A tyrosine on a helix of the ParE-like toxin domain-containing protein from Vibrionaceae marks the site studied here, alongside a second tyrosine, a loop and several basic side chains. Every structure and binding effect below is computed, and none is measured.

Target sequence: MGKHLSIKIGNLPRTFKKSLSGMPPEIAKKARNITQQIASGTPTGEFEAKRLTINRKVLSFKIGSRYRMLMAETPNGIEPWMCCSHEDYNKIYMRISTS

Starting minibinder, 78 residues: MKLRRRKVRRVFDRQLRENGVSPEAARRLRRIMRETFRENADGDEETALVRLVSRALRLAAGNSKLFDALLDAESELA

Binder helix 3 lies against that tyrosine, Y93, and its target neighbours Y89, N90 and M94. Helix 4 meets target K50, K62 and R68 and the loop from R51 to I54. Each design alters the incumbent, the best sequence so far, and is compared with it.

Q: Does S75V leave predicted binding unchanged?

A: No, it falls sharply. This helix 4 serine touches target K50 and hydrogen-bonds to T53 and the backbone of R51. With valine, the binder cannot be placed reliably, perhaps because the loop needs a small, polar partner.

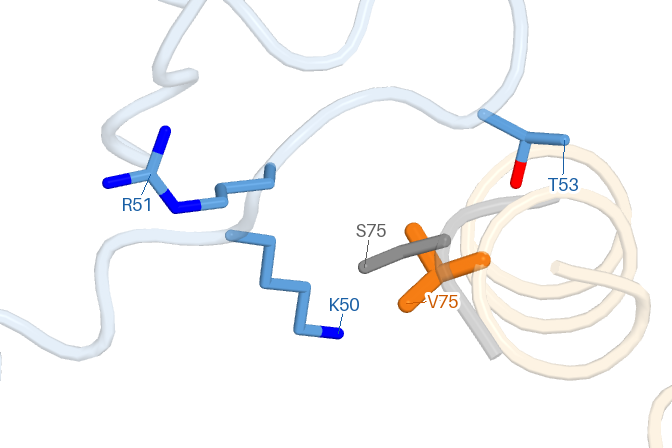
S75V beside target K50, R51 and T53, with the old side chain gray, the new one orange and target residues blue. Here and below, any dashes link polar atoms that lie close in one sampled model; the text follows the consensus of the predictions, so the two can differ.

Q: Verdict on L71Y?

A: Detrimental to predicted binding. The helix 4 leucine rests against target R68 and Y89, whereas the tyrosine design finds no dependable fit. The ring may be too bulky for that space.

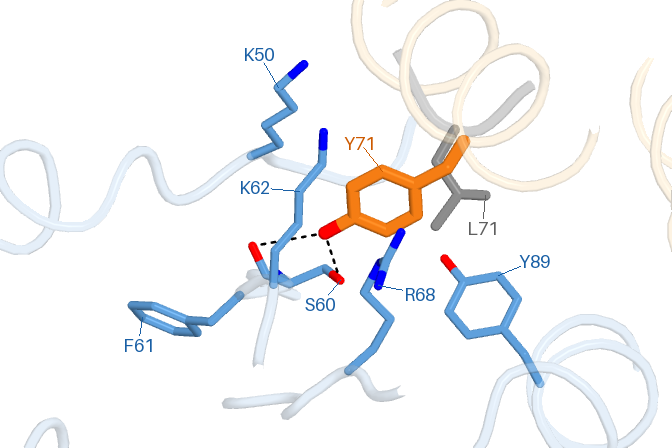
L71Y among target K50, K62, R68 and Y89.

Q: May I ask whether D44P loosens the binder's predicted hold?

A: No, the modelled hold becomes much firmer, and D44P is kept. Neither residue at this loop position steadily touches the target, so contacts do not explain the gain. Proline might stiffen the approach to helix 3.

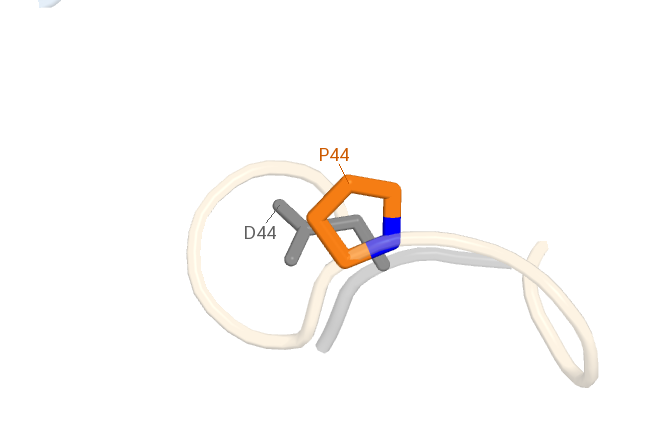
D44P, with no target residue near enough to draw.

Q: Is the L49F design predicted to bind more strongly or more weakly than the incumbent?

A: More strongly, so L49F is carried forward. In helix 3, leucine grazes target T53 and I54, while phenylalanine grazes Y93. Binder E46 gains contact with target I54, and binder S54 loses its hydrogen bond to target N90. The larger hydrophobic group may help seat the helix.

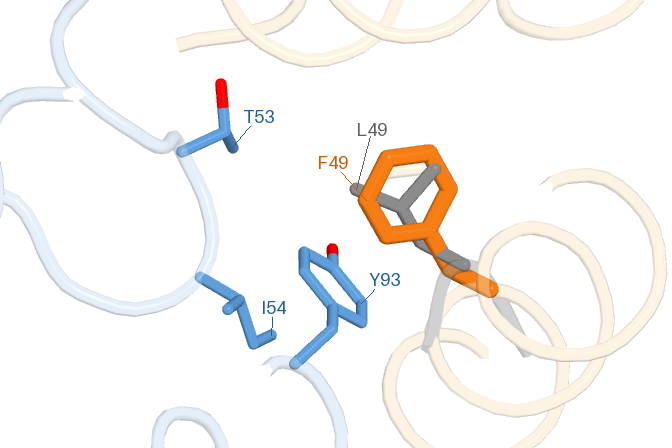
L49F near target T53, I54 and Y93.

Q: Should F67I go into affinity maturation?

A: No; it is predicted to undermine binding severely. The helix 4 phenylalanine lies against target H86 and Y89, and isoleucine leaves the binder's placement uncertain. A flat ring probably suits these aromatic neighbours better than a branched chain.

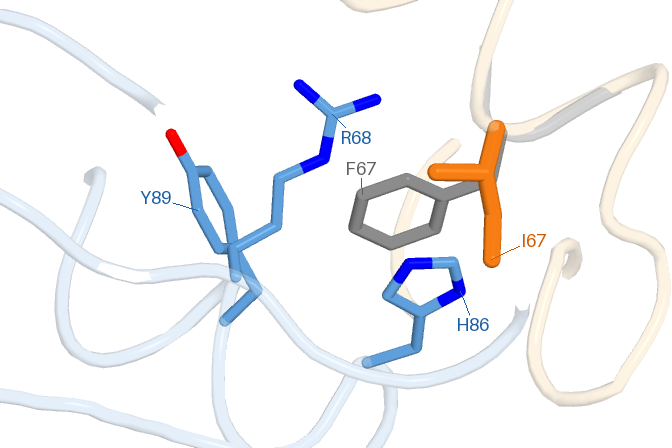
F67I, overlaid on the incumbent's pose, with target R68, H86 and Y89.

Q: If L77A were made, would you expect a stronger or weaker binder?

A: Stronger, by prediction, and L77A joins the incumbent. Both residues, late in helix 4, only brush target T53. Binder F49 now meets T53, and the backbone of binder S75 bonds to target R56, while contacts from binder R58 to target N90 and binder S75 to target K50 disappear. Trimming the side chain may let the helix end resettle.

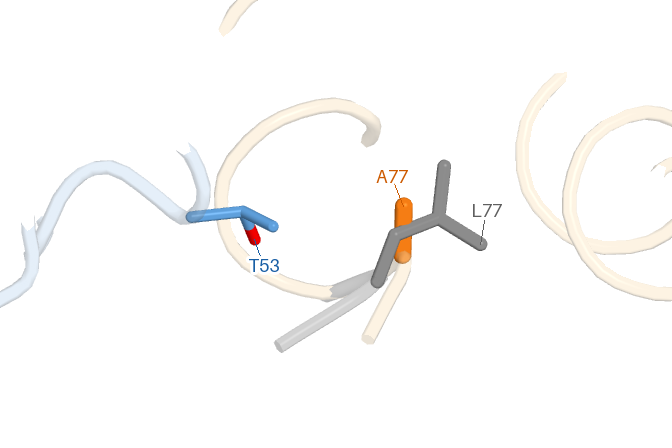
L77A beside target T53.

Q: Does V53F leave computed binding as it was?

A: No, it drops steeply. Either helix 3 residue contacts target Y93, but with phenylalanine, binder E46 leaves target I54 and binder S75 loses its bond to target R56. The added bulk plausibly wedges the surfaces apart.

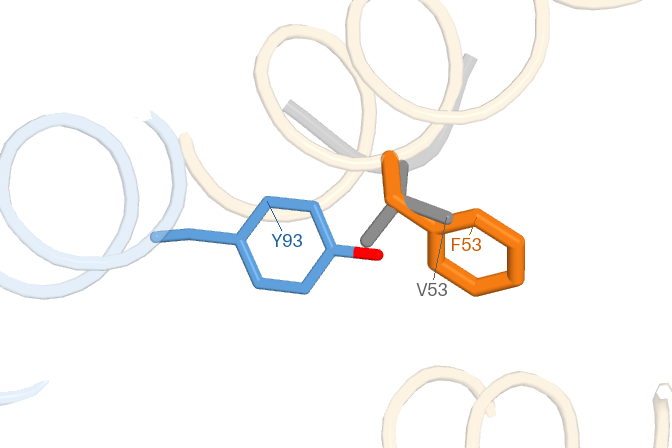
V53F beside target Y93.

Q: What is the verdict on S75W?

A: Highly detrimental to predicted binding. Tryptophan lies against target R51, L52 and R56 and keeps the backbone bond to T53, but gives up serine's hydrogen bonds to R51 and R56. Helix 3 contacts also rearrange. Together with S75V, this suggests that extra packing cannot replace a small hydrogen-bonding residue.

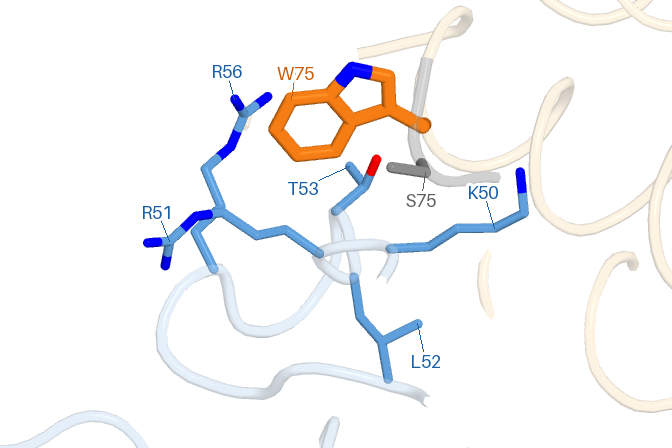
S75W with target K50, R51, L52, T53 and R56.

Q: If you don't mind my asking, does E46I reduce the modelled hold?

A: Yes, greatly. Glutamate, early in helix 3, touches target I54, yet the more hydrophobic isoleucine yields no trustworthy complex. An acidic residue may favor the start of the helix or complement this basic site.

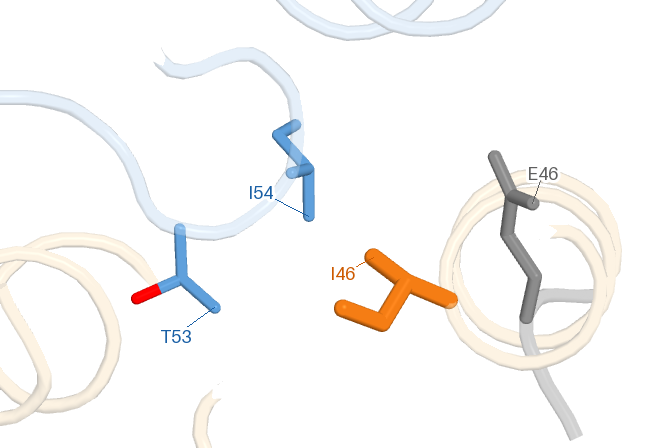
E46I near target T53 and I54.

Q: Is the S54Y design expected to bind more or less tightly than the incumbent?

A: Far less tightly, in the prediction. The helix 3 serine sits against target M94, whereas tyrosine meets Y93. Binder L57 loses its own contact with Y93, and binder M1 and E46 lose target I54. The ring appears to displace useful packing.

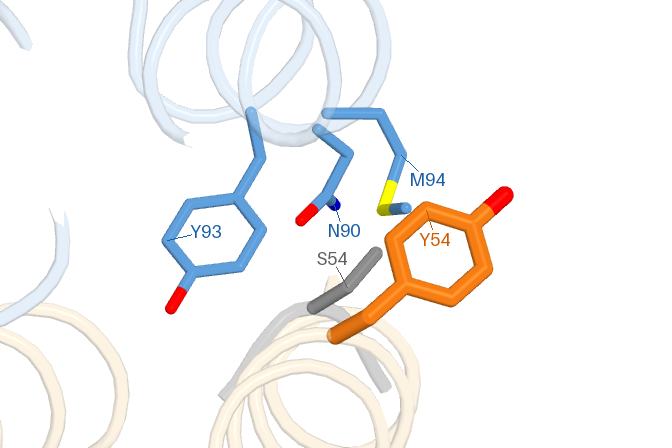
S54Y with target N90, Y93 and M94.

Q: Does D68N belong in an affinity-maturation round?

A: No; computed binding suffers badly. The helix 4 aspartate forms salt bridges with target K62 and R68. Asparagine instead hydrogen-bonds to R68 and the backbone of target S65, and helix 3 loses contacts with target E87, Y89 and M94. Since the side chains are similar in size, the missing charge is the likely cause.

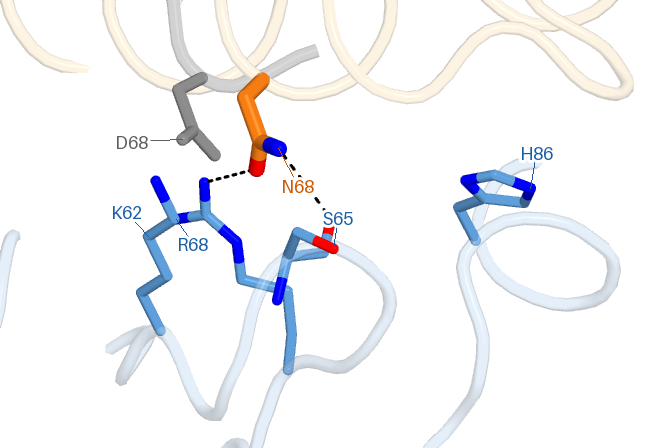
D68N among target K62, S65, R68 and H86.

Q: With E74W made, would you predict a stronger or weaker binder?

A: Much weaker. This helix 4 glutamate nestles against target L52, T53 and Y93, hydrogen-bonding to Y93 and the backbone of T53 and I54. Tryptophan gives no reliable arrangement, presumably because it cannot reproduce that polar bridge between loop and helix.

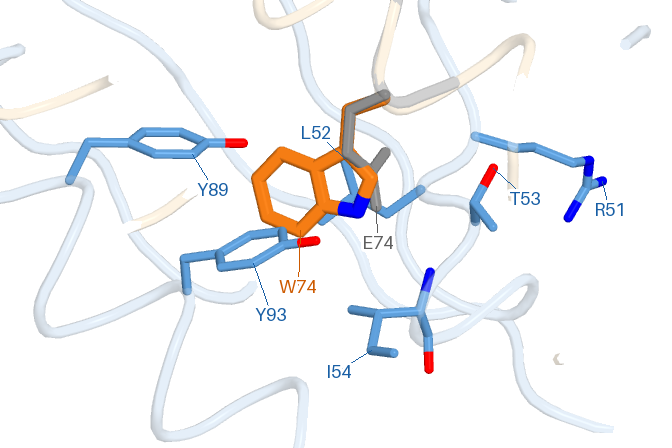
E74W, overlaid on the incumbent's pose, with target L52, T53, I54 and Y93.

Q: Is predicted binding unchanged by R31Q?

A: Yes, essentially, and the incumbent stays. Neither helix 2 residue makes lasting contact with the target. Binder S75 regains target K50, without evident benefit.

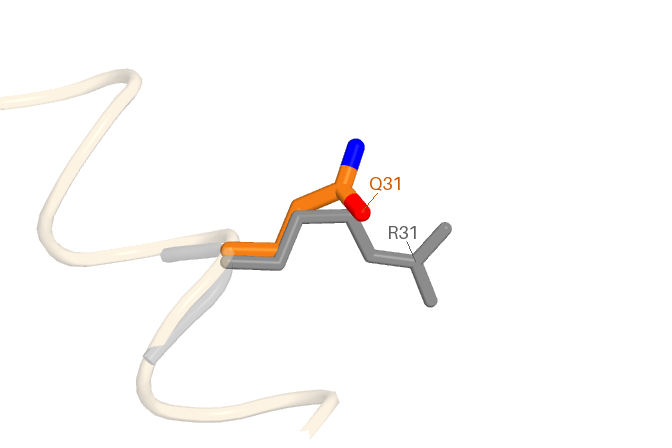
R31Q, with no target residue close enough to show.

Q: Verdict on L71V?

A: Beneficial to predicted binding, so L71V is kept. Valine retains leucine's contacts with target R68 and Y89 and adds K50, which binder S75 also touches again. Target I54 now meets binder F49 instead of binder E46 and V50. Given the tyrosine result, a smaller residue probably lets helix 4 sit closer.

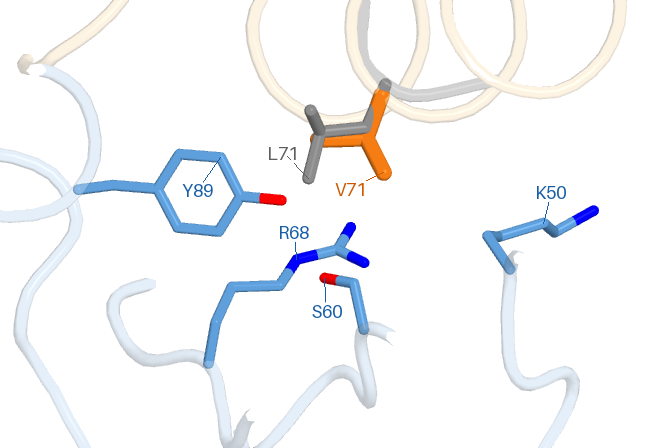
L71V among target K50, S60, R68 and Y89.

Q: Might I ask whether F67L weakens the predicted grip?

A: Yes, severely. Leucine still reaches target H86 and Y89, but binder F49 loses target I54 and binder A61 loses target E87. As with isoleucine, hydrophobicity alone seems a poor substitute for the aromatic ring.

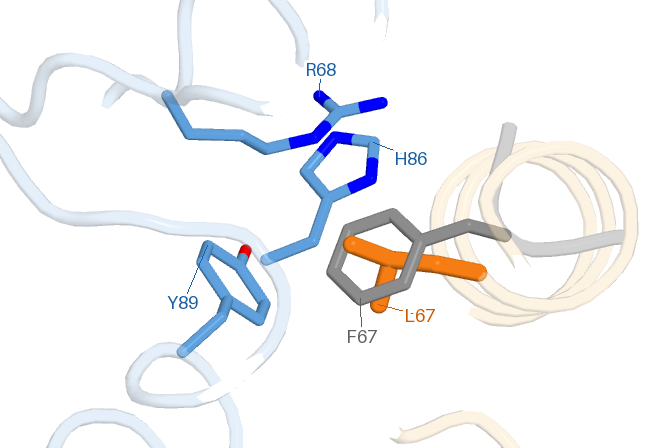
F67L with target R68, H86 and Y89.

Q: Is the E46D design a stronger or weaker predicted binder than the incumbent?

A: Neither; it is about on par, and glutamate stays. By now position 46 has no persistent target contact with either acid. This fits the idea that isoleucine's cost comes from lost charge or polarity.

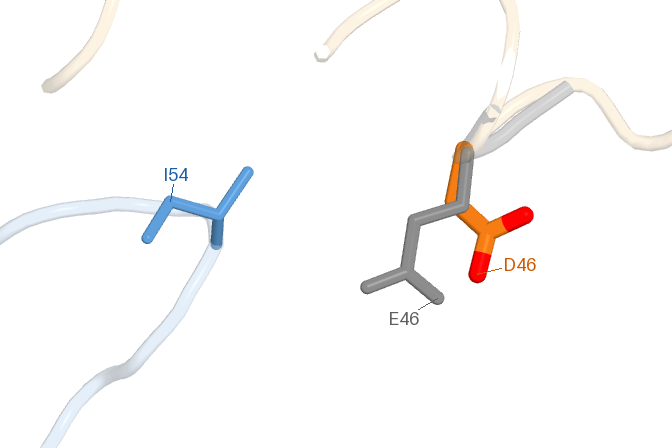
E46D near target I54.

Q: Should F49Y be taken into affinity maturation?

A: No; it is expected to weaken binding. Phenylalanine now rests on target T53 and I54, while tyrosine only skims T53 and Y93. The hydrogen bond from binder S54 to target N90, present again in the incumbent, is also lost. The added hydroxyl may fit poorly where the ring packs.

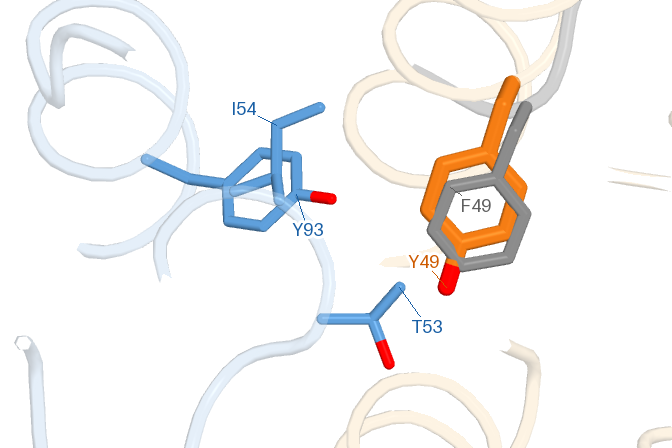
F49Y near target T53, I54 and Y93.

Q: If E74Q were made, would you call the modelled binder stronger or weaker?

A: Far weaker, as modelled. Glutamine bonds to target R51 and T53 but lacks glutamate's bonds to I54 and Y93. Binder F49, V71 and S75 also lose links to target I54, Y89 and T53, respectively. The network apparently needs a carboxylate, which neither glutamine nor tryptophan supplies.

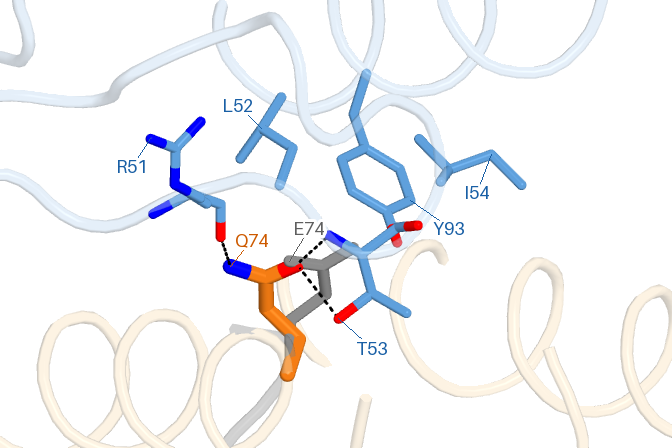
E74Q with target R51, L52, T53, I54 and Y93.

The best design overall is D44P+L49F+L71V+L77A, predicted to bind far better than the start, with a confidently modelled interface.

Final sequence: MKLRRRKVRRVFDRQLRENGVSPEAARRLRRIMRETFRENADGPEETAFVRLVSRALRLAAGNSKLFDALVDAESEAA

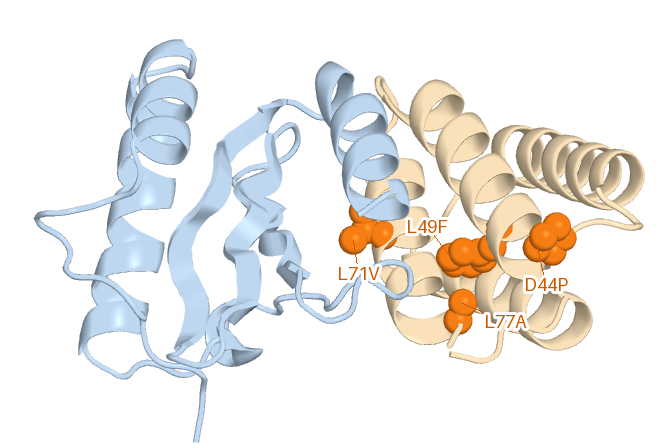
The final complex, with the target pale blue, the binder pale orange and side chains that differ from the start as orange spheres.

Against this target, the predictions favor an acidic helix 4: D68 pairs with target K62 and R68, and E74 links the target loop backbone to Y93. They also favor aromatic F67 against target H86 and Y89, compact V71, and small, polar S75. Binder D72 pairs with target K50, and binder V50 and L57 cover the target helix, though these positions are untested.

On helix 3, the predictions prefer phenylalanine at 49, small residues at 53 and 54, and an acid at 46. Proline at 44 and alanine at 77 help despite little or no direct contact. The changes they disfavor are neutralizing binder positions 46, 68 or 74, removing the ring at 67, adding a hydroxyl at 49, and adding bulk at 53, 54, 71 or 75.